Designing a minibinder for an HhH-GPD-type DNA repair protein

An arginine stands beside a patch of leucines and methionines on the target, an HhH-GPD-type base excision DNA repair protein from Actinomycetes. The sequence used here may be one domain of that protein.

Target sequence: MPNLQLTGDPVADALLSDDPFALLTGMLLDQQIPMEVAFAGPKKIADRMGGLDPHEIAGRDPEEFAALFAEKPAVHRFPGSMAGRVQALAAAVVEQYGGDTTALWTAGDPDGAEV

Starting binder, 71 residues with three helices: MSKKKRKEFVENFKIFKKKFGPDVFKKLTKNLKKKTGDSDSDLAKEIANMLLNRFEKMQKFVKKAEEEEEQ

The two are predicted to dock like this:
């Protein structure tokens, strides 16, 4: 079974492979830092919040959410601005898909539709 | 980047494309840009542009890696 191998941490890589919001978050964080560090970020957020639910992220107090990014090891080199961007992404996903992030992968044609 | 890591990146991107598909990613970024009204919609447009630019850079990297492997 193909899994993404982006971070070298099998738990983080599994999260990225199984959760489309985690993968989107890693792509967003992949700014001005090494790719492996960026894609390790979603697991850091999930560990510090107790999950990676877009509803919880969008509703979290912005200062508290930014503080999660600054905890060591930091999620990003620029934790304040990136936290705000991750919250905006989560809010858009909630509004578009109602928090069902699996719809991000299935919102068109299922991957088994070869005609 | 080493030859081994380039091959891993190319394989990762193939998996990425299968999971999202180009249309799903375009629809997500289009819907983020379509949101209008408040200042929050301006931030959503910025996020959509950042994601699209990252995706395009990944595609360019894969093309270069595949060309170098043909040597």
């Amino acid at each position: 079974m193909p899994n993404l191998q982006l971070t070298g941490d099998p738990v983080a890589d599994a999260l990225l492979s199984d959760d489309p919001f985690a993968l989107l978050t890693g792509m967003l964080l992949d700014q001005q830092i090494p790719m492996e560090v960026a894609f390790a970020g979603p697991k850091k957020i999930a560990d510090r919040m107790g999950g990676l639910d877009p509803h919880e992220i969008a509703g979290r107090d912005p200062e508290e959410f930014a503080a999660l990014f600054a905890e060591k090891p930091a999620v990003h080199r620029f934790p304040g601005s990136m936290a705000g961007r991750v919250q905006a992404l989560a809010a858009a996903v909630v509004e578009q898909y109602g928090g069902d992030t699996t719809a991000l992968w299935t919102a068109g044609d299922p991957d088994g539709a070869e005609v | 980047m080493s030859k081994k890591k380039r091959k891993e990146f190319v394989e990762n991107f193939k998996i990425f494309k299968k999971k999202f598909g180009p249309d799903v990613f375009k629809k997500l970024t289009k819907n983020l840009k379509k949101k209008t009204g408040d200042s929050d919609s301006d931030l959503a447009k910025e996020i959509a542009n950042m994601l699209l630019n990252r995706f395009e850079k990944m595609q360019k990297f894969v093309k270069k890696a595949e060309e170098e492997e043909e040597q």

That arginine is the target's R85. All structures and changes in binding described here come from computation, not experiment. Each round makes substitutions in the binder and compares the result with the baseline, the best design so far.

1. What does E8->R + I47->F do to the starting design? Computed binding goes down. The binder's I47, on helix 3, lies against the target's L28, R85 and L89, while E8 on helix 1 only grazes the target's Q5. The variant has no reliable placement, so its contacts cannot be read. An aromatic ring may be too bulky at 47, but the charge reversal at 8 could also contribute. Neither is kept.

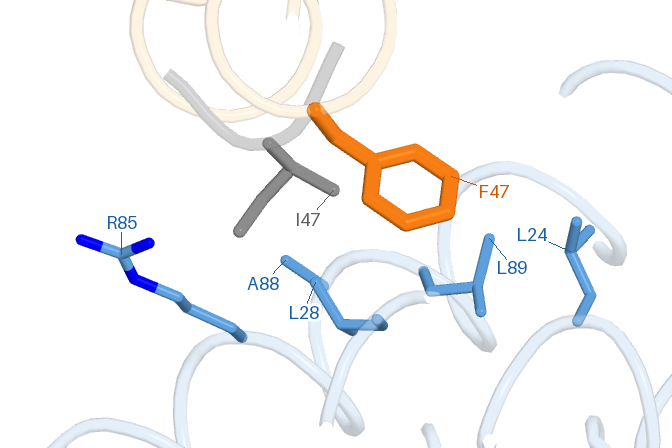
I47->F near the target's L28, R85 and L89, with the old side chain gray, the new one orange and target residues blue. These views use one predicted model apiece and draw its polar contacts as dashes; the text follows the consensus of the predictions, so the two can differ.

2. How does K35->R + L43->M compare? Predicted binding is about the same, and the baseline stays. In the loop after helix 2, the binder's R35 keeps the lysine's salt bridge to the target's E95 and also touches A91. On helix 3, M43 only brushes the target's A88, where leucine sat more closely. These small differences may cancel, or neither may matter.

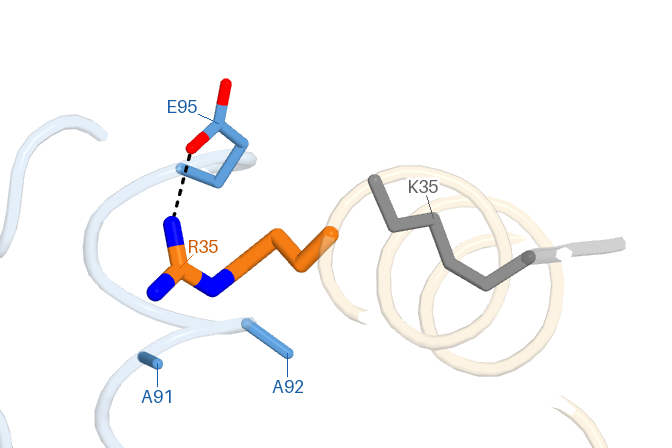
K35->R with the target's A91, A92 and E95, the old binder overlaid on the new pose.

3. What follows from K18->R + E46->R? The variant is a poorer predicted binder and is set aside. The binder's K18, on helix 1, has no lasting target contact, but E46 on helix 3 forms a salt bridge with the target's R85. The variant cannot be placed with confidence. Setting one positive charge opposite another is the likelier cause.

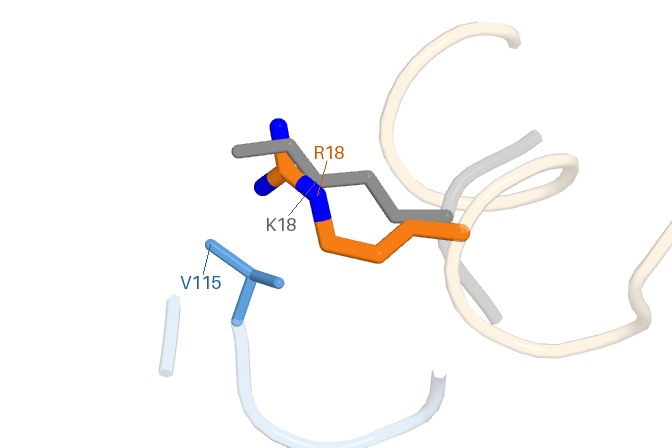
K18->R with the target's V115.

4. How does E46->S + L51->M, both on helix 3, fare? It is computed to be unfavorable, and the starting design remains the baseline. Again no dependable complex emerges. Serine is short and uncharged, so it cannot replace the salt bridge to the target's R85. Methionine may also fit differently where the binder's L51 meets the target's M27 and L28, but the loss of E46 is what this round shares with round 3.

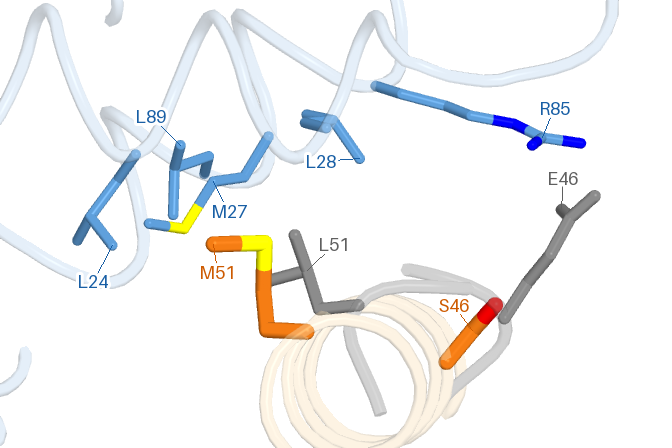
L51->M + E46->S with the target's M27, L28 and R85.

5. What comes of F16->M + K19->I on helix 1? Computed binding goes up sharply, and this becomes the baseline. The binder's M16 keeps the ring's contacts with the target's L23 and M27. I19 rests on the target's L23, giving up the lysine's hydrogen bond to the S17 backbone and its contact with W105. The binder shifts, bringing its F20 against the target's M27 and its V24 from the target's L104 to W105. A flexible methionine and a nonpolar isoleucine plausibly seat the helix better on this greasy surface, though their shares cannot be separated.

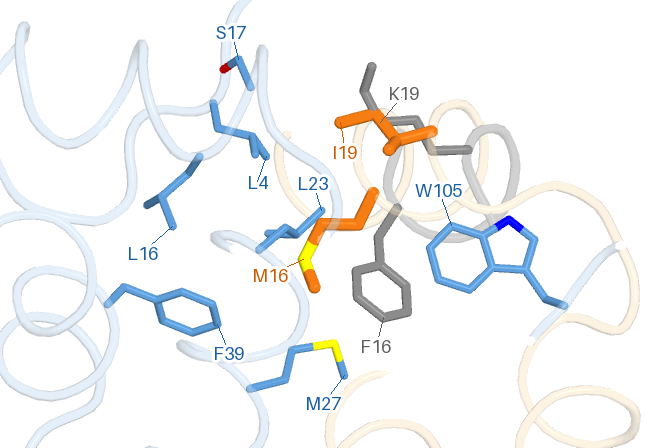
K19->I + F16->M with the target's S17, L23, M27 and W105.

6. What is the effect of V24->F + R54->Y? It makes a poorer predicted binder and is dropped. On helix 2, the binder's F24 touches the target's W105, as valine did. On helix 3, Y54 reaches the target's M27 and F39 and hydrogen-bonds to D30, but loses the arginine's salt bridge to D30 and its hydrogen bond to that residue's backbone. The added nonpolar contact seems not to repay the lost charge pairing.

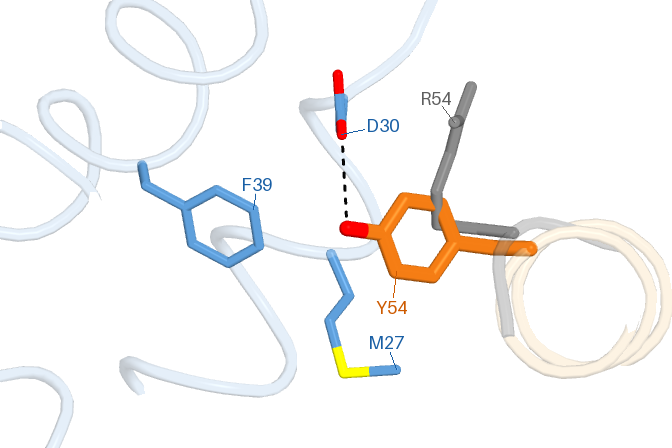
R54->Y with the target's M27, D30 and F39.

7. Where does F9->L + L28->E + M50->Q lead? Computed binding goes down steeply, so none is retained. The binder's L9 still touches the target's M35. On helix 2, the binder's L28 lay against the target's L24, whereas E28 finds no stable partner. On helix 3, M50 nestled among the target's L28, Q31, M82 and R85, while Q50 only skims the area, and the binder shifts. Making both nonpolar contact residues polar probably accounts for much of the loss.

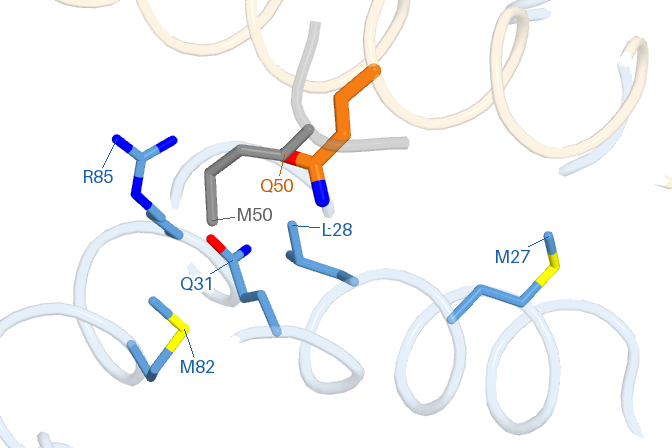
M50->Q with the target's L28, Q31, M82 and R85.

8. What happens with N12->L + F25->A? The result is a far poorer predicted binder, and the baseline holds. The binder's N12, on helix 1, lies along the target's L4, Q5 and L6 and hydrogen-bonds to the Q5 backbone, which a leucine side chain cannot do. Alanine on helix 2 removes the ring that covers the target's M27. The variant's position is too uncertain to interpret, and either loss could be responsible.

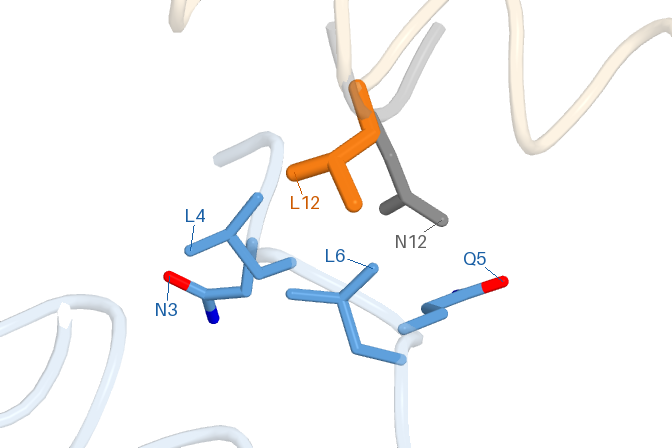
N12->L with the target's L4, Q5 and L6, the variant overlaid on the earlier design's pose.

9. How does F20->L + P22->K + V24->R turn out? It is computed to be favorable, and all three enter the baseline. At the end of helix 1, the binder's L20 keeps contact with the target's L23, L24 and M27 but leaves W105. R24 touches W105 and adds contact with the target's L104, hydrogen-bonding to its backbone. Position 22 has no lasting target contact before or after. The binder shifts, bringing its F25 against the target's L24. The arginine's reach to a backbone oxygen may help, but no substitution is tested alone.

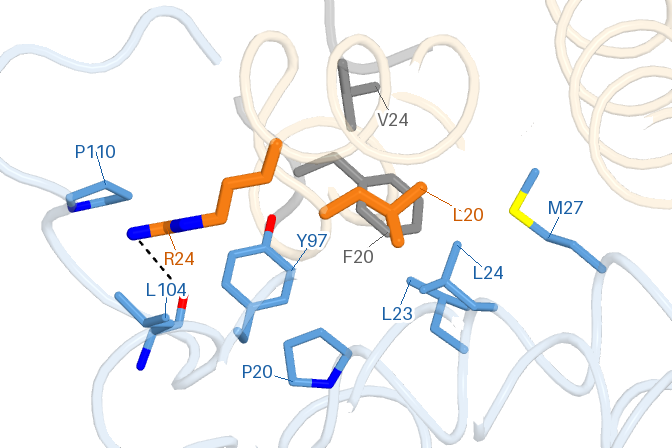
F20->L + V24->R with the target's L23, L24, M27 and L104.

10. What does E8->K + I47->V bring? The variant is a better predicted binder and takes over as the baseline. The binder's K8 merely grazes the target's Q5, like the glutamate. V47 stays against the target's L28 and R85 but lets go of A88 and L89, while the binder's L43 gains contact with R85. A compact side chain at 47 may let helix 3 settle, in keeping with round 1, though the contacts do not clearly explain the gain.

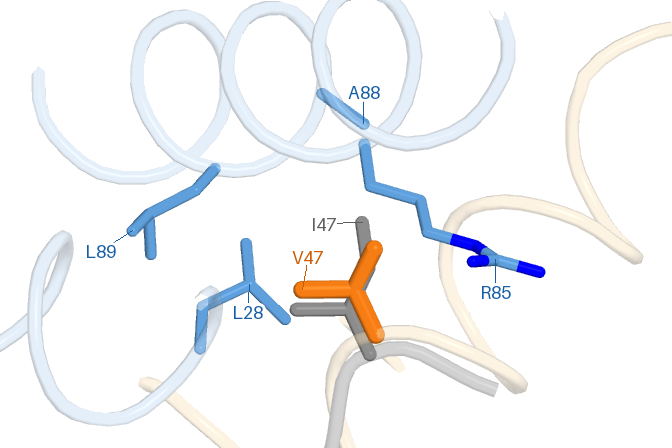
I47->V with the target's L28, R85, A88 and L89.

11. How does M50->I + R54->F perform? Computed binding goes down, and both are discarded. The binder's I50 keeps the target's L28, Q31 and R85 but no longer reaches M82. F54 spreads over the target's M27, M35 and F39, yet can form neither a salt bridge nor a hydrogen bond with D30. As in round 6, a ring appears to be a poor trade for this arginine, although the shorter residue at 50 may share the cost.

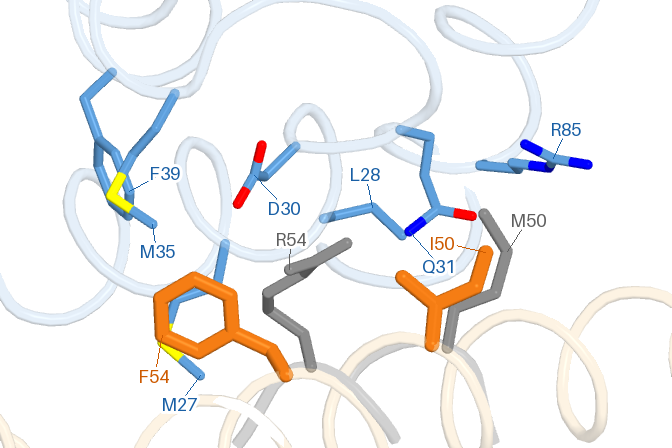
M50->I + R54->F with the target's M27, D30, F39 and R85.

12. What about F9->H + F25->L? This pair is computed to be unfavorable, leaving the baseline as it is. The binder's H9 still meets the target's M35, though with a more polar ring. F25 covered the target's L24 and M27, whereas L25 only brushes L24. Together with round 8, this suggests that position 25 needs a large side chain to span the patch.

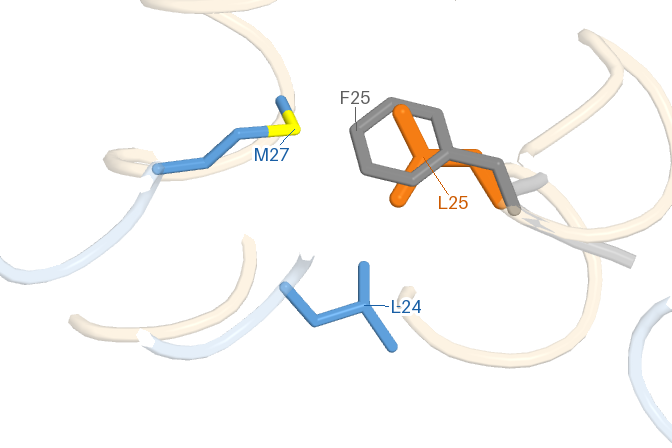
F25->L with the target's L24 and M27.

13. What results from L28->K + K35->T? Predicted binding is essentially unchanged, so neither is adopted. The binder's L28 touched the target's L24, A92, V93 and Q96. K28 instead lies along the target's Y97 and W105 and hydrogen-bonds to the L104 backbone, a bond the binder's R24 loses. T35 gives up the salt bridge but touches the target's A92 and E95. Unlike the glutamate of round 7, lysine finds new partners, which may offset the losses.

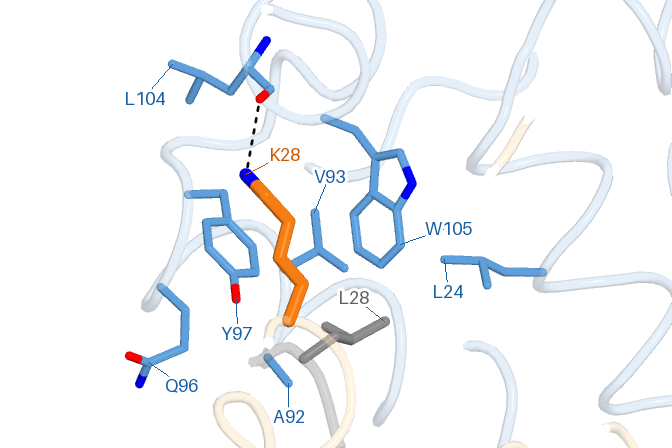
L28->K with the target's L24, Q96, Y97, L104 and W105.

14. How does K35->R + R54->Q measure up? It gives a poorer predicted binder and is not carried forward. The binder's R35 preserves the salt bridge to the target's E95. Q54 hydrogen-bonds to the target's D30 and Q31 but has no charge to pair with D30. Since R35 was tolerated in round 2, position 54 is the probable cause, suggesting that hydrogen bonds alone do not replace its charge.

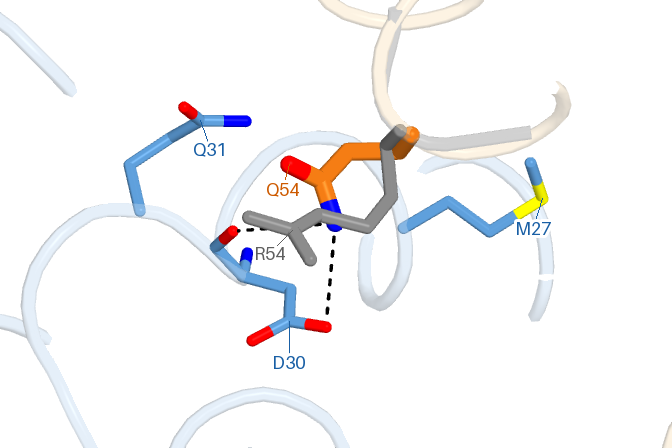
R54->Q with the target's D30 and Q31.

15. What does K27->R + K35->F do? Computed binding goes down, and the baseline stands. On helix 2, the binder's R27 touches the target's Q96, as lysine did. F35 lies against the target's A92 and E95 without a salt bridge, and the binder's M16 and L20 lose the target's M27. The variant in round 13 also lacked that bridge at no net cost, so the ring's bulk or the disturbed packing may matter more.

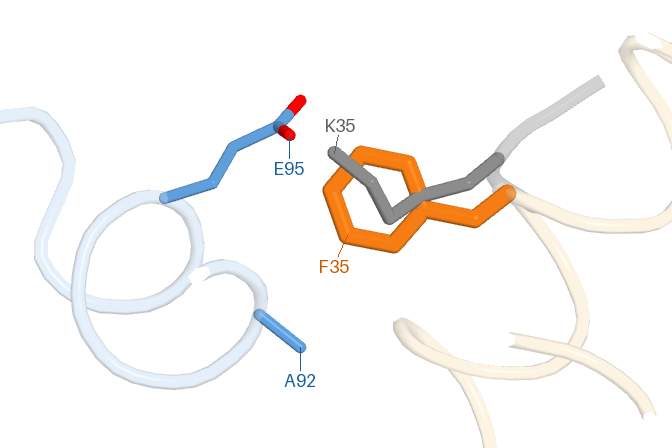
K35->F with the target's A92 and E95.

16. What comes of D23->W + R24->Y on helix 2? The pair is computed to be unfavorable and is left out. The binder's D23 grazed the target's D111 and G112, and W23 makes no lasting contact. Y24 trades the arginine's hold on the target's L104 for contact with W105 and G108, including a hydrogen bond to the G108 backbone. That may be a weaker anchor, or an exposed tryptophan may carry its own cost.

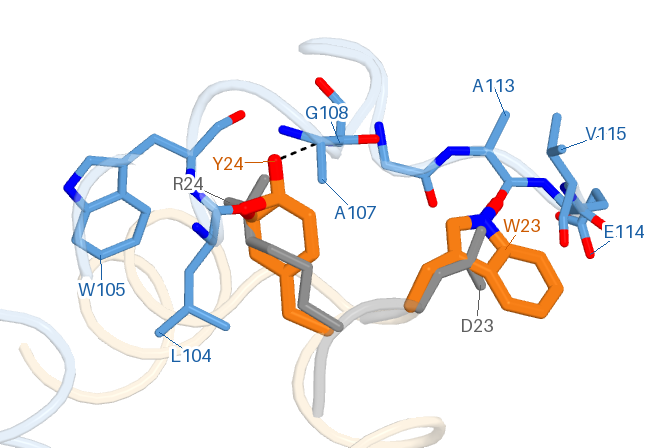
R24->Y + D23->W with the target's L104, W105, G108 and G112.

The best design is the one from round 10, a far better predicted binder than the start, with a confidently modelled interface. It carries E8->K + F16->M + K19->I + F20->L + P22->K + V24->R + I47->V.

Final sequence: MSKKKRKKFVENFKIMKKILGKDRFKKLTKNLKKKTGDSDSDLAKEVANMLLNRFEKMQKFVKKAEEEEEQ

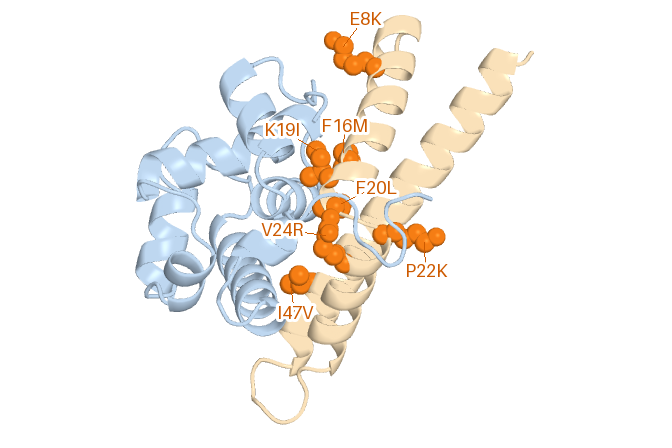
The whole final complex, with the target pale blue, the binder pale orange and the side chains that differ from the start as orange spheres.

Because substitutions always came in groups, the preferences at single positions are inferences. The predictions favor nonpolar cover for the target's L23, L24, M27 and L28, supplied by the binder's M16, I19, L20, a large F25, a compact V47, a long M50 and L51. Around this core they favor an acidic residue at binder position 46 for the target's R85, arginine at 54 for D30, and backbone hydrogen bonds from the binder's N12 to Q5 and from its R24 to L104. Binder position 35 appears more forgiving, as does 28, which accepts lysine in one pairing. The predictions argue against removing the charge at 46 or 54, shrinking 25, introducing glutamate at 28 together with glutamine at 50, and placing aromatic rings at 24, 35, 47 or 54.